# Recognizing a charged, uneven surface on spermidine N(1)-acetyltransferase

This site on spermidine N(1)-acetyltransferase from Bacteroidota posed a problem of mixed chemistry. Carboxylates lay near arginines, and exposed backbone bordered nonpolar patches, so a binder had to cover hydrophobic surface without stranding polar groups.

Target sequence: MNLPPYNKFPEIDSETIILREIKDDDIKDVVEISFYDAMPASTVENAKEMQNRINQDYQNGTSIHWGIANKQTNQIMGTLGYYRGFDNGIGELGCVLKPEFYGKGFMTTAMKLAAEFGLNHMGLTKVIAITDKNNNSAIKLFNRVGFVKTADLEENEIEYQFVNKF

Starting 90-residue minibinder: MTPEEQAAWDRFLAFLEAKEAKLQARYGPSPASRTPENRDYFEHGISRAAFEMYKALNPAEQRLAPGFQRRFREARGIPATGEGGRDMVQ

Co-folded model of the target and the binder:
Amino acid sequence: MNLPPYNKFPEIDSETIILREIKDDDIKDVVEISFYDAMPASTVENAKEMQNRINQDYQNGTSIHWGIANKQTNQIMGTLGYYRGFDNGIGELGCVLKPEFYGKGFMTTAMKLAAEFGLNHMGLTKVIAITDKNNNSAIKLFNRVGFVKTADLEENEIEYQFVNKF
Amino acid sequence: MTPEEQAAWDRFLAFLEAKEAKLQARYGPSPASRTPENRDYFEHGISRAAFEMYKALNPAEQRLAPGFQRRFREARGIPATGEGGRDMVQ
Repeated sequence: MNLPPYNKFPEIDSETIILREIKDDDIKDVVEISFYDAMPASTVENAKEMQNRINQDYQNGTSIHWGIANKQTNQIMGTLGYYRGFDNGIGELGCVLKPEFYGKGFMTTAMKLAAEFGLNHMGLTKVIAITDKNNNSAIKLFNRVGFVKTADLEENEIEYQFVNKF
Repeated sequence: MTPEEQAAWDRFLAFLEAKEAKLQARYGPSPASRTPENRDYFEHGISRAAFEMYKALNPAEQRLAPGFQRRFREARGIPATGEGGRDMVQ
């Protein structure tokens, strides 16, 4: 496998978005969507500390997280990444958008790009995502991206696996 | 810390300790590392309990909650679970 950290943080482009490294200047724009160990950020300082821990996880080879940037404005609209290590070649994606960017296909595109990077560049054997069975928006998103349900988990969670379509 | 901040920490700590005791009674000692097999201990147990406490705190106390969780986890050697609790959105 080709796991983080890399010599250069991998940027991934499309027509509408850029998946890129989150920088200090971005932190003010990601407070409302910053979480670590299920704890939300309430302040810029909280979000900065969480980003520092995410950066340490990247350097330790257990995580890679992108900002989802608008290609024209370079403004961060959301975040997405692999955050639970890569044991057995399995990567788990997590993602979030700011509400003002919902319903425009940004996350569908971002998840396809990240899942393909995981399979093709990182050499992961599986890319999964997990959500609550009542999160209909996430389930619809997973289906649009090309995930298929593979398991029911405890606590009303469902596991999905990305199927790379030819 | 102010008396209000100390009281918030005391409530956070007491709740998390009670949850931790129940998890250890059910699943055994805290695992040394996070794996897919111990999701019920970490994500559904410890992390969920911390978020439940976060929701019970007022806004001023909520600003301290990430530090409270970090302090709790570090004192017990609880491995990070990373970015959790996020909604999956379009």

All structures and effects on binding described here were computed rather than measured. Each variant was made from the running best and compared with it.

## The tail and helices 2 and 3

G82K was predicted to impair binding severely. In the binder's tail, glycine had formed backbone hydrogen bonds with target D37. Lysine instead lay against target Y36, I54 and H65 in a shifted pose, suggesting that the close backbone approach left little room for a side chain.

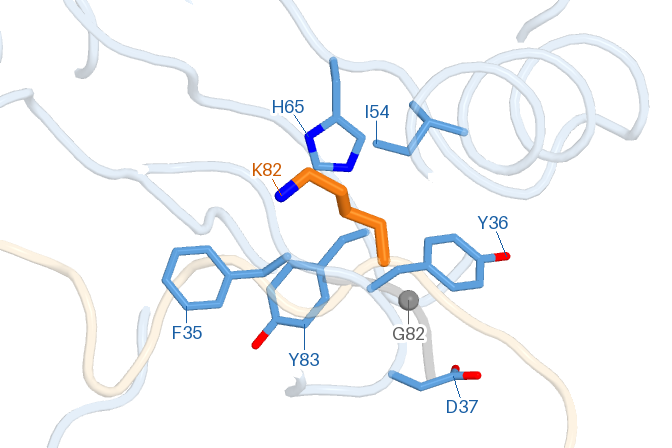
G82K, with the old residue in gray, the new in orange, and target residues including Y36, D37, I54 and H65 in blue. The close-ups each come from a single predicted structure, whose polar contacts are dashed; the text counts only contacts that most of the models share.

With Q69N, in helix 3, the modelled interaction got weaker. Both amides hydrogen-bonded to the target's D37 backbone and touched its M39, but the pose moved, perhaps to accommodate the shorter side chain.

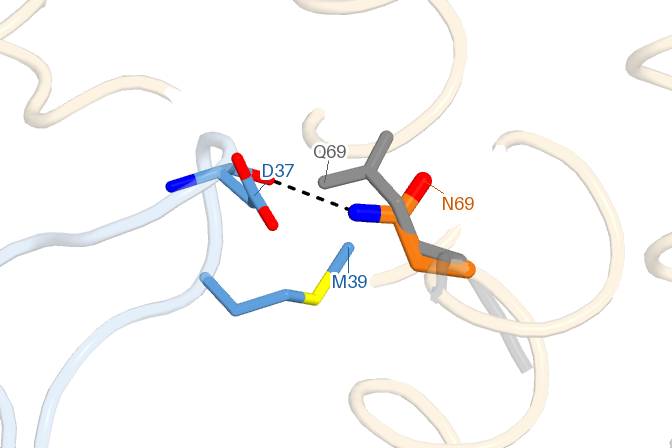
Q69N near target D37 and M39, with the old binder laid onto the new pose.

E43R+R63E was predicted to bind far worse. Binder position 43, in helix 2, exchanged its salt bridge to target R84 for a like-charge encounter, although it gained bridges to target E92 and E157. Binder position 63 lost its hold on target T43 and N46. Repulsion was a plausible cause, but neither mutation was tested alone.

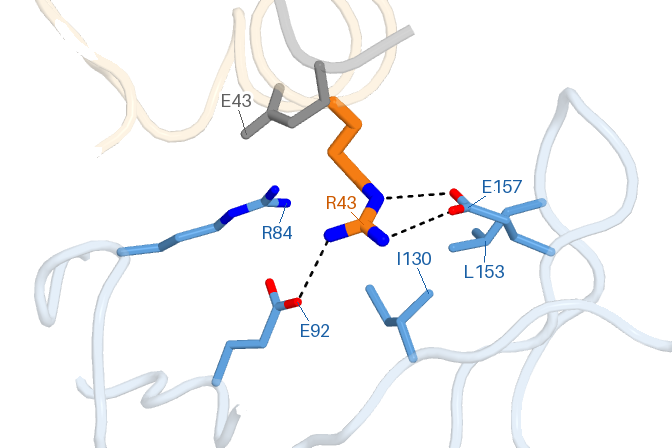
E43R near target R84, E92 and E157.

The modelled interface deteriorated sharply with R70E+Q90V. Binder position 70 switched its salt bridge from target E49 to R53, while the terminal valine settled against target S137 and L141. Packing against target R84 and D37 diminished elsewhere, and the starting design remained the running best.

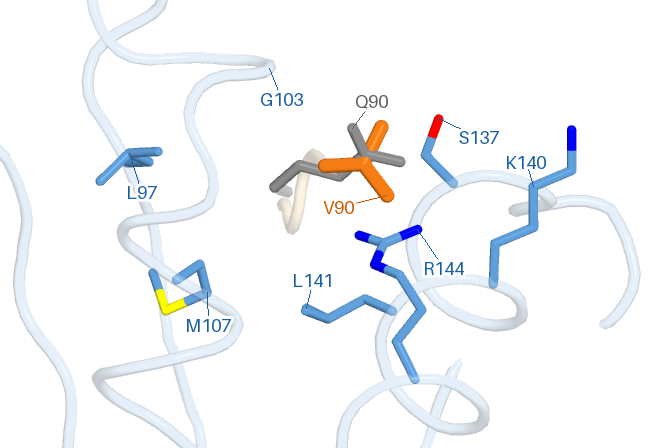
Q90V near target L97, S137 and L141.

R63E+G84P was predicted to improve binding, and both mutations were carried forward. Binder G84 had only grazed target F35 and Y83, whereas proline rested on target Y83 and G94 in a shifted pose. Binder E63 kept no steady contact. Proline may have filled space and stiffened the tail, though its contribution was not isolated.

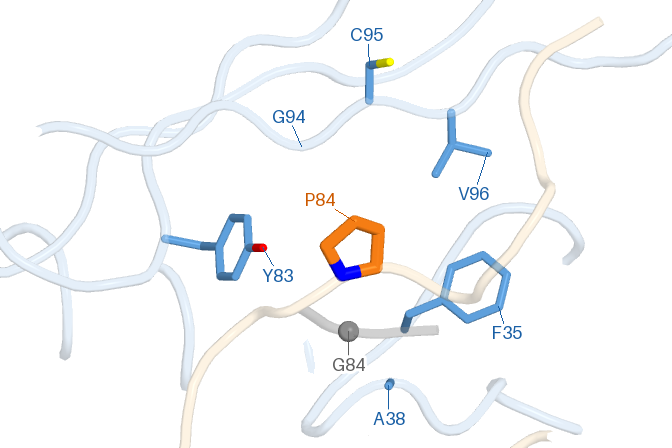
G84P near target F35, Y83 and G94.

## Charged contacts of helix 2 and the tail

E37R was predicted to weaken binding. The binder's glutamate had touched target I90 and paired with K126, while arginine merely brushed target L153 and E159. Losing that charge pair probably contributed.

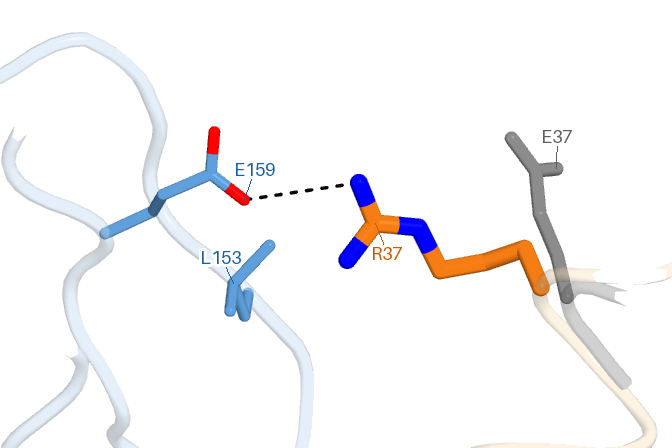
E37R near target L153 and E159, with the old binder laid onto the new pose.

With E37R+R70Y, the modelled interface deteriorated. Binder R37 kept the contact with target I90 and paired with E159 in place of K126. Binder Y70 removed a like-charge approach to target R53 but found no stable partner. Neither mutation was kept.

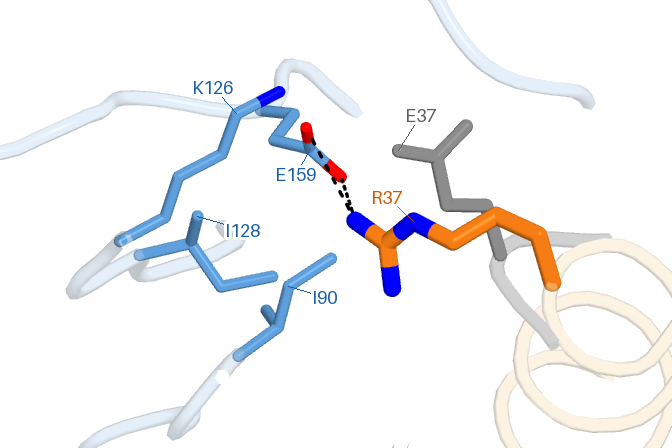
E37R near target I90, K126 and E159.

E83D was predicted to strengthen binding and joined the running best. Aspartate preserved the backbone hydrogen bond to target A38, the packing against Y83 and the salt bridge to R84. Its shorter reach may have seated the binder better, since binder F51 now met target P40 and binder A80 met target D37.

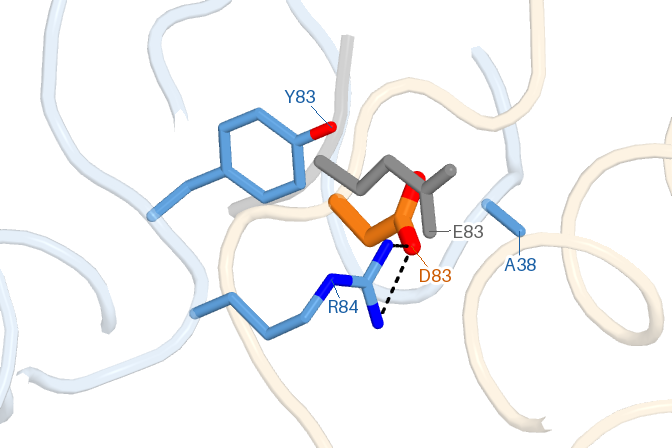
E83D near target A38, Y83 and R84.

The modelled interaction got much weaker with D83F. The ring touched target A38, but the backbone hydrogen bond and the contacts with target Y83 and R84 disappeared as the pose shifted. A short acid evidently suited this position better than nonpolar bulk.

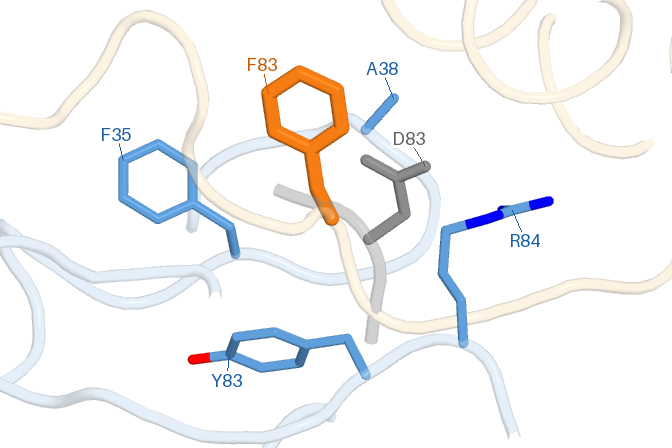
D83F near target A38, Y83 and R84.

E37R+R39E was predicted to impair binding greatly. Binder E37 and R39 had formed salt bridges with target K126 and D87, respectively. Afterwards, the new arginine reached target E159, but the new glutamate had no lasting partner. Net charge was unchanged, which suggested that the placement of charges mattered.

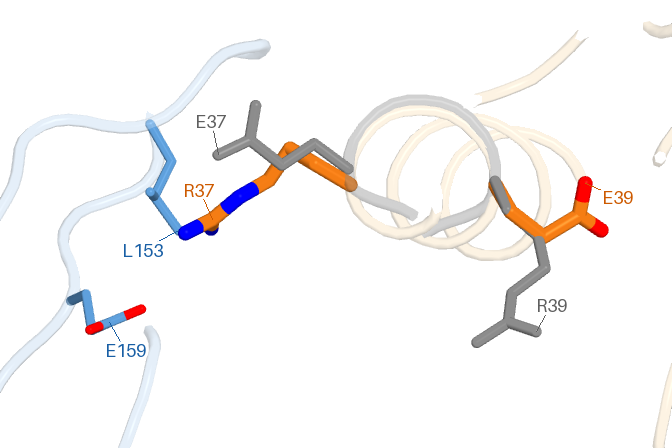
E37R+R39E near target L153 and E159, with the old binder laid onto the new pose.

D87F+V89N was predicted to bind much worse. Binder D87 had hydrogen-bonded to target T131, N135 and the D132 backbone, bonds that a phenyl ring could not supply. Binder position 89 traded packing against target Y102 for a backbone hydrogen bond. The pose moved, and either mutation could have contributed.

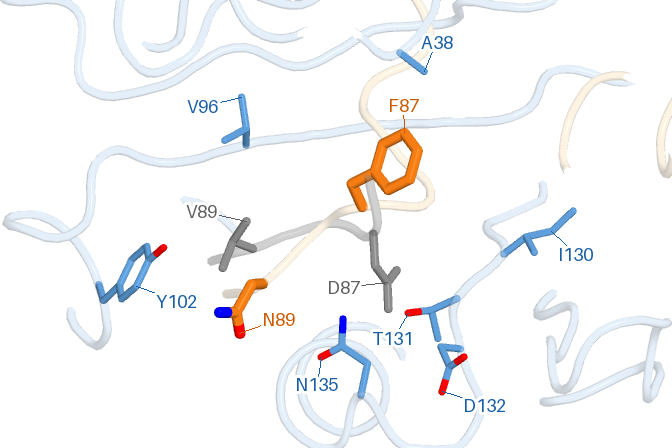
D87F+V89N near target Y102, T131, D132 and N135.

The modelled interface deteriorated markedly with H44N. The binder's histidine had hydrogen-bonded to target E92 and E157 while touching I130. Asparagine kept only the E157 bond and lay against target E155 in an altered pose, so the ring may have been needed to span both acids.

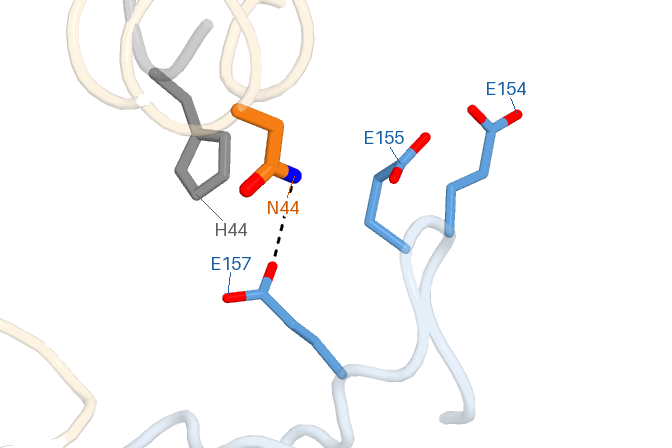
H44N near target E154, E155 and E157, with the old binder laid onto the new pose.

## Helix 3 and the contacts on either side

R70Y alone was predicted to improve binding and was carried forward. In the running best, binder R70 had paired with target D37. Tyrosine instead nestled against target Y36, E49 and R53 as the pose shifted, plausibly because a neutral ring could lie beside both charges. These contacts had been absent in the earlier variant, which also carried E37R and lacked E83D.

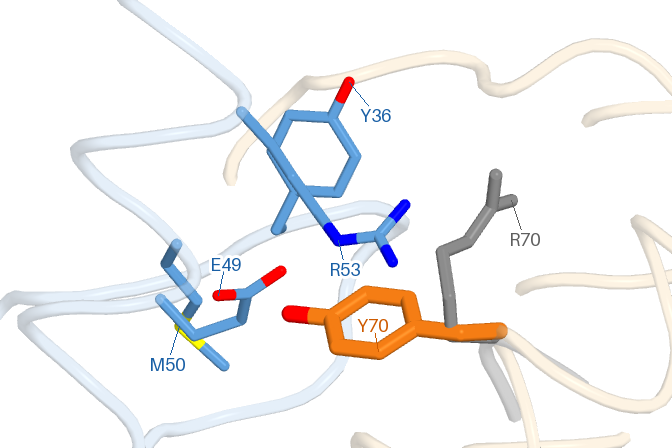
R70Y near target Y36, E49 and R53, with the old binder laid onto the new pose.

With Q69L+P84V, the modelled interaction got weaker. Leucine touched target D37 and M39 but could not reproduce glutamine's hydrogen bond to the D37 backbone. Valine met target G94 and C95, where proline had covered F35, G94 and V96. The two effects could not be separated.

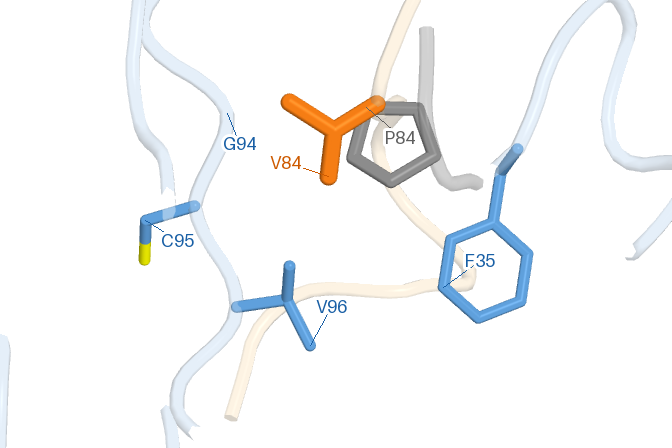
P84V near target F35, G94, C95 and V96.

E63A was predicted to impair binding. The binder's backbone still hydrogen-bonded to target N46, but packing against target T43 was lost, presumably because a methyl group was too short.

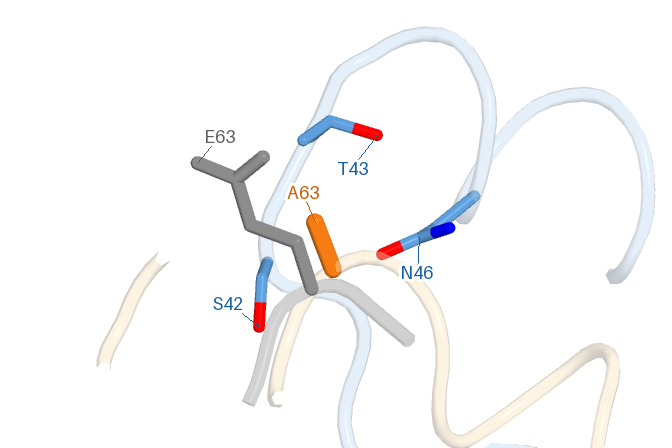
E63A near target S42, T43 and N46.

E63D left predicted binding essentially unchanged, and the running best kept glutamate. Aspartate maintained the contacts with both target T43 and N46, consistent with either acid being long enough.

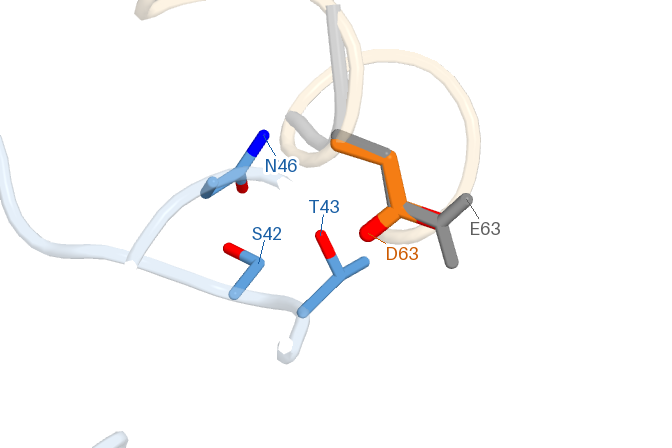
E63D near target S42, T43 and N46.

Y41R+A65F was predicted to bind far worse. Binder Y41 had rested on target L153 and E154, and binder A65 on target M39. The variant could not be placed reliably on the target, so its contacts offered no explanation.

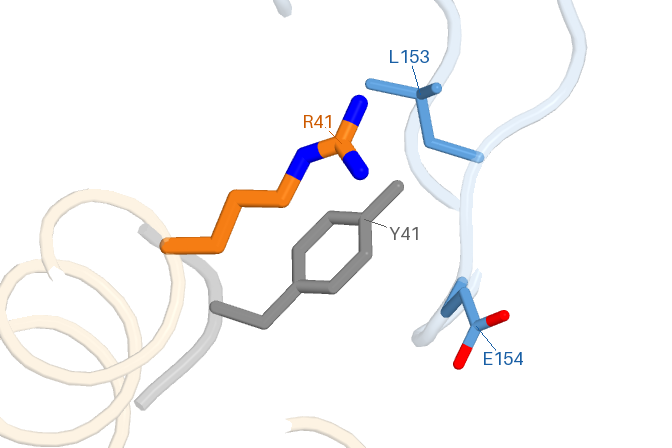
Y41R with target L153 and E154.

G85F was predicted to weaken binding. The binder's glycine had scarcely reached target A38, whereas phenylalanine contacted target H65, L80, Y83, G94, C95 and V96. Meanwhile, binder R26 and Y27 in helix 1 lost polar bonds to the target's E154 and E155 patch, a cost that may have outweighed the added packing.

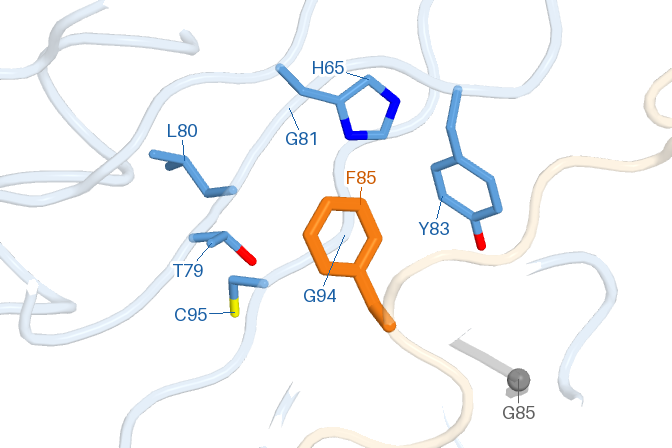
G85F near target H65, L80, Y83, G94 and C95, with the old binder laid onto the new pose.

## The interface as a whole

The best design overall carried R63E+R70Y+E83D+G84P. Its interface was modelled with confidence, and it was predicted to bind far better than the starting design.

Final sequence: MTPEEQAAWDRFLAFLEAKEAKLQARYGPSPASRTPENRDYFEHGISRAAFEMYKALNPAEQELAPGFQYRFREARGIPATGDPGRDMVQ

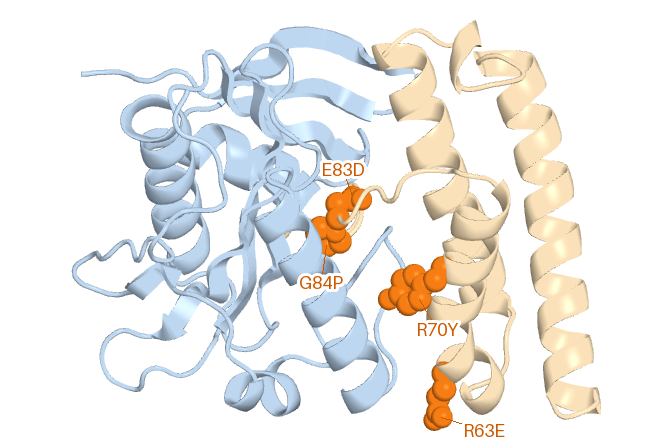
The final complex, with the target in pale blue, the binder in pale orange, and side chains that differ from the start as orange spheres.

The predictions favored a binder that gripped the target's D37 and A38 through hydrogen bonds, using binder Q69, T81, G82 and D83, with a salt bridge from R73. Beside these, binder F12, F51, Y54, A65 and P66 covered the target's nonpolar M39 and P40.

In the binder's tail, the preferred residues were glycine at 82 and 85, a short acid at 83 and, on evidence from paired mutations only, proline at 84 and a hydrogen-bonding aspartate at 87. Helix 3 did best with glutamine at 69, tyrosine at 70 and a side chain at 63 long enough to reach target T43. In helix 2, the models preferred glutamate at 37 and histidine at 44, although neither was among the final contacts, and probably an acid at 43 facing target R84.

The predictions argued against reversing the paired charges of helix 2, putting bulky side chains in the middle of the tail, and giving up hydrogen bonds for extra nonpolar contact.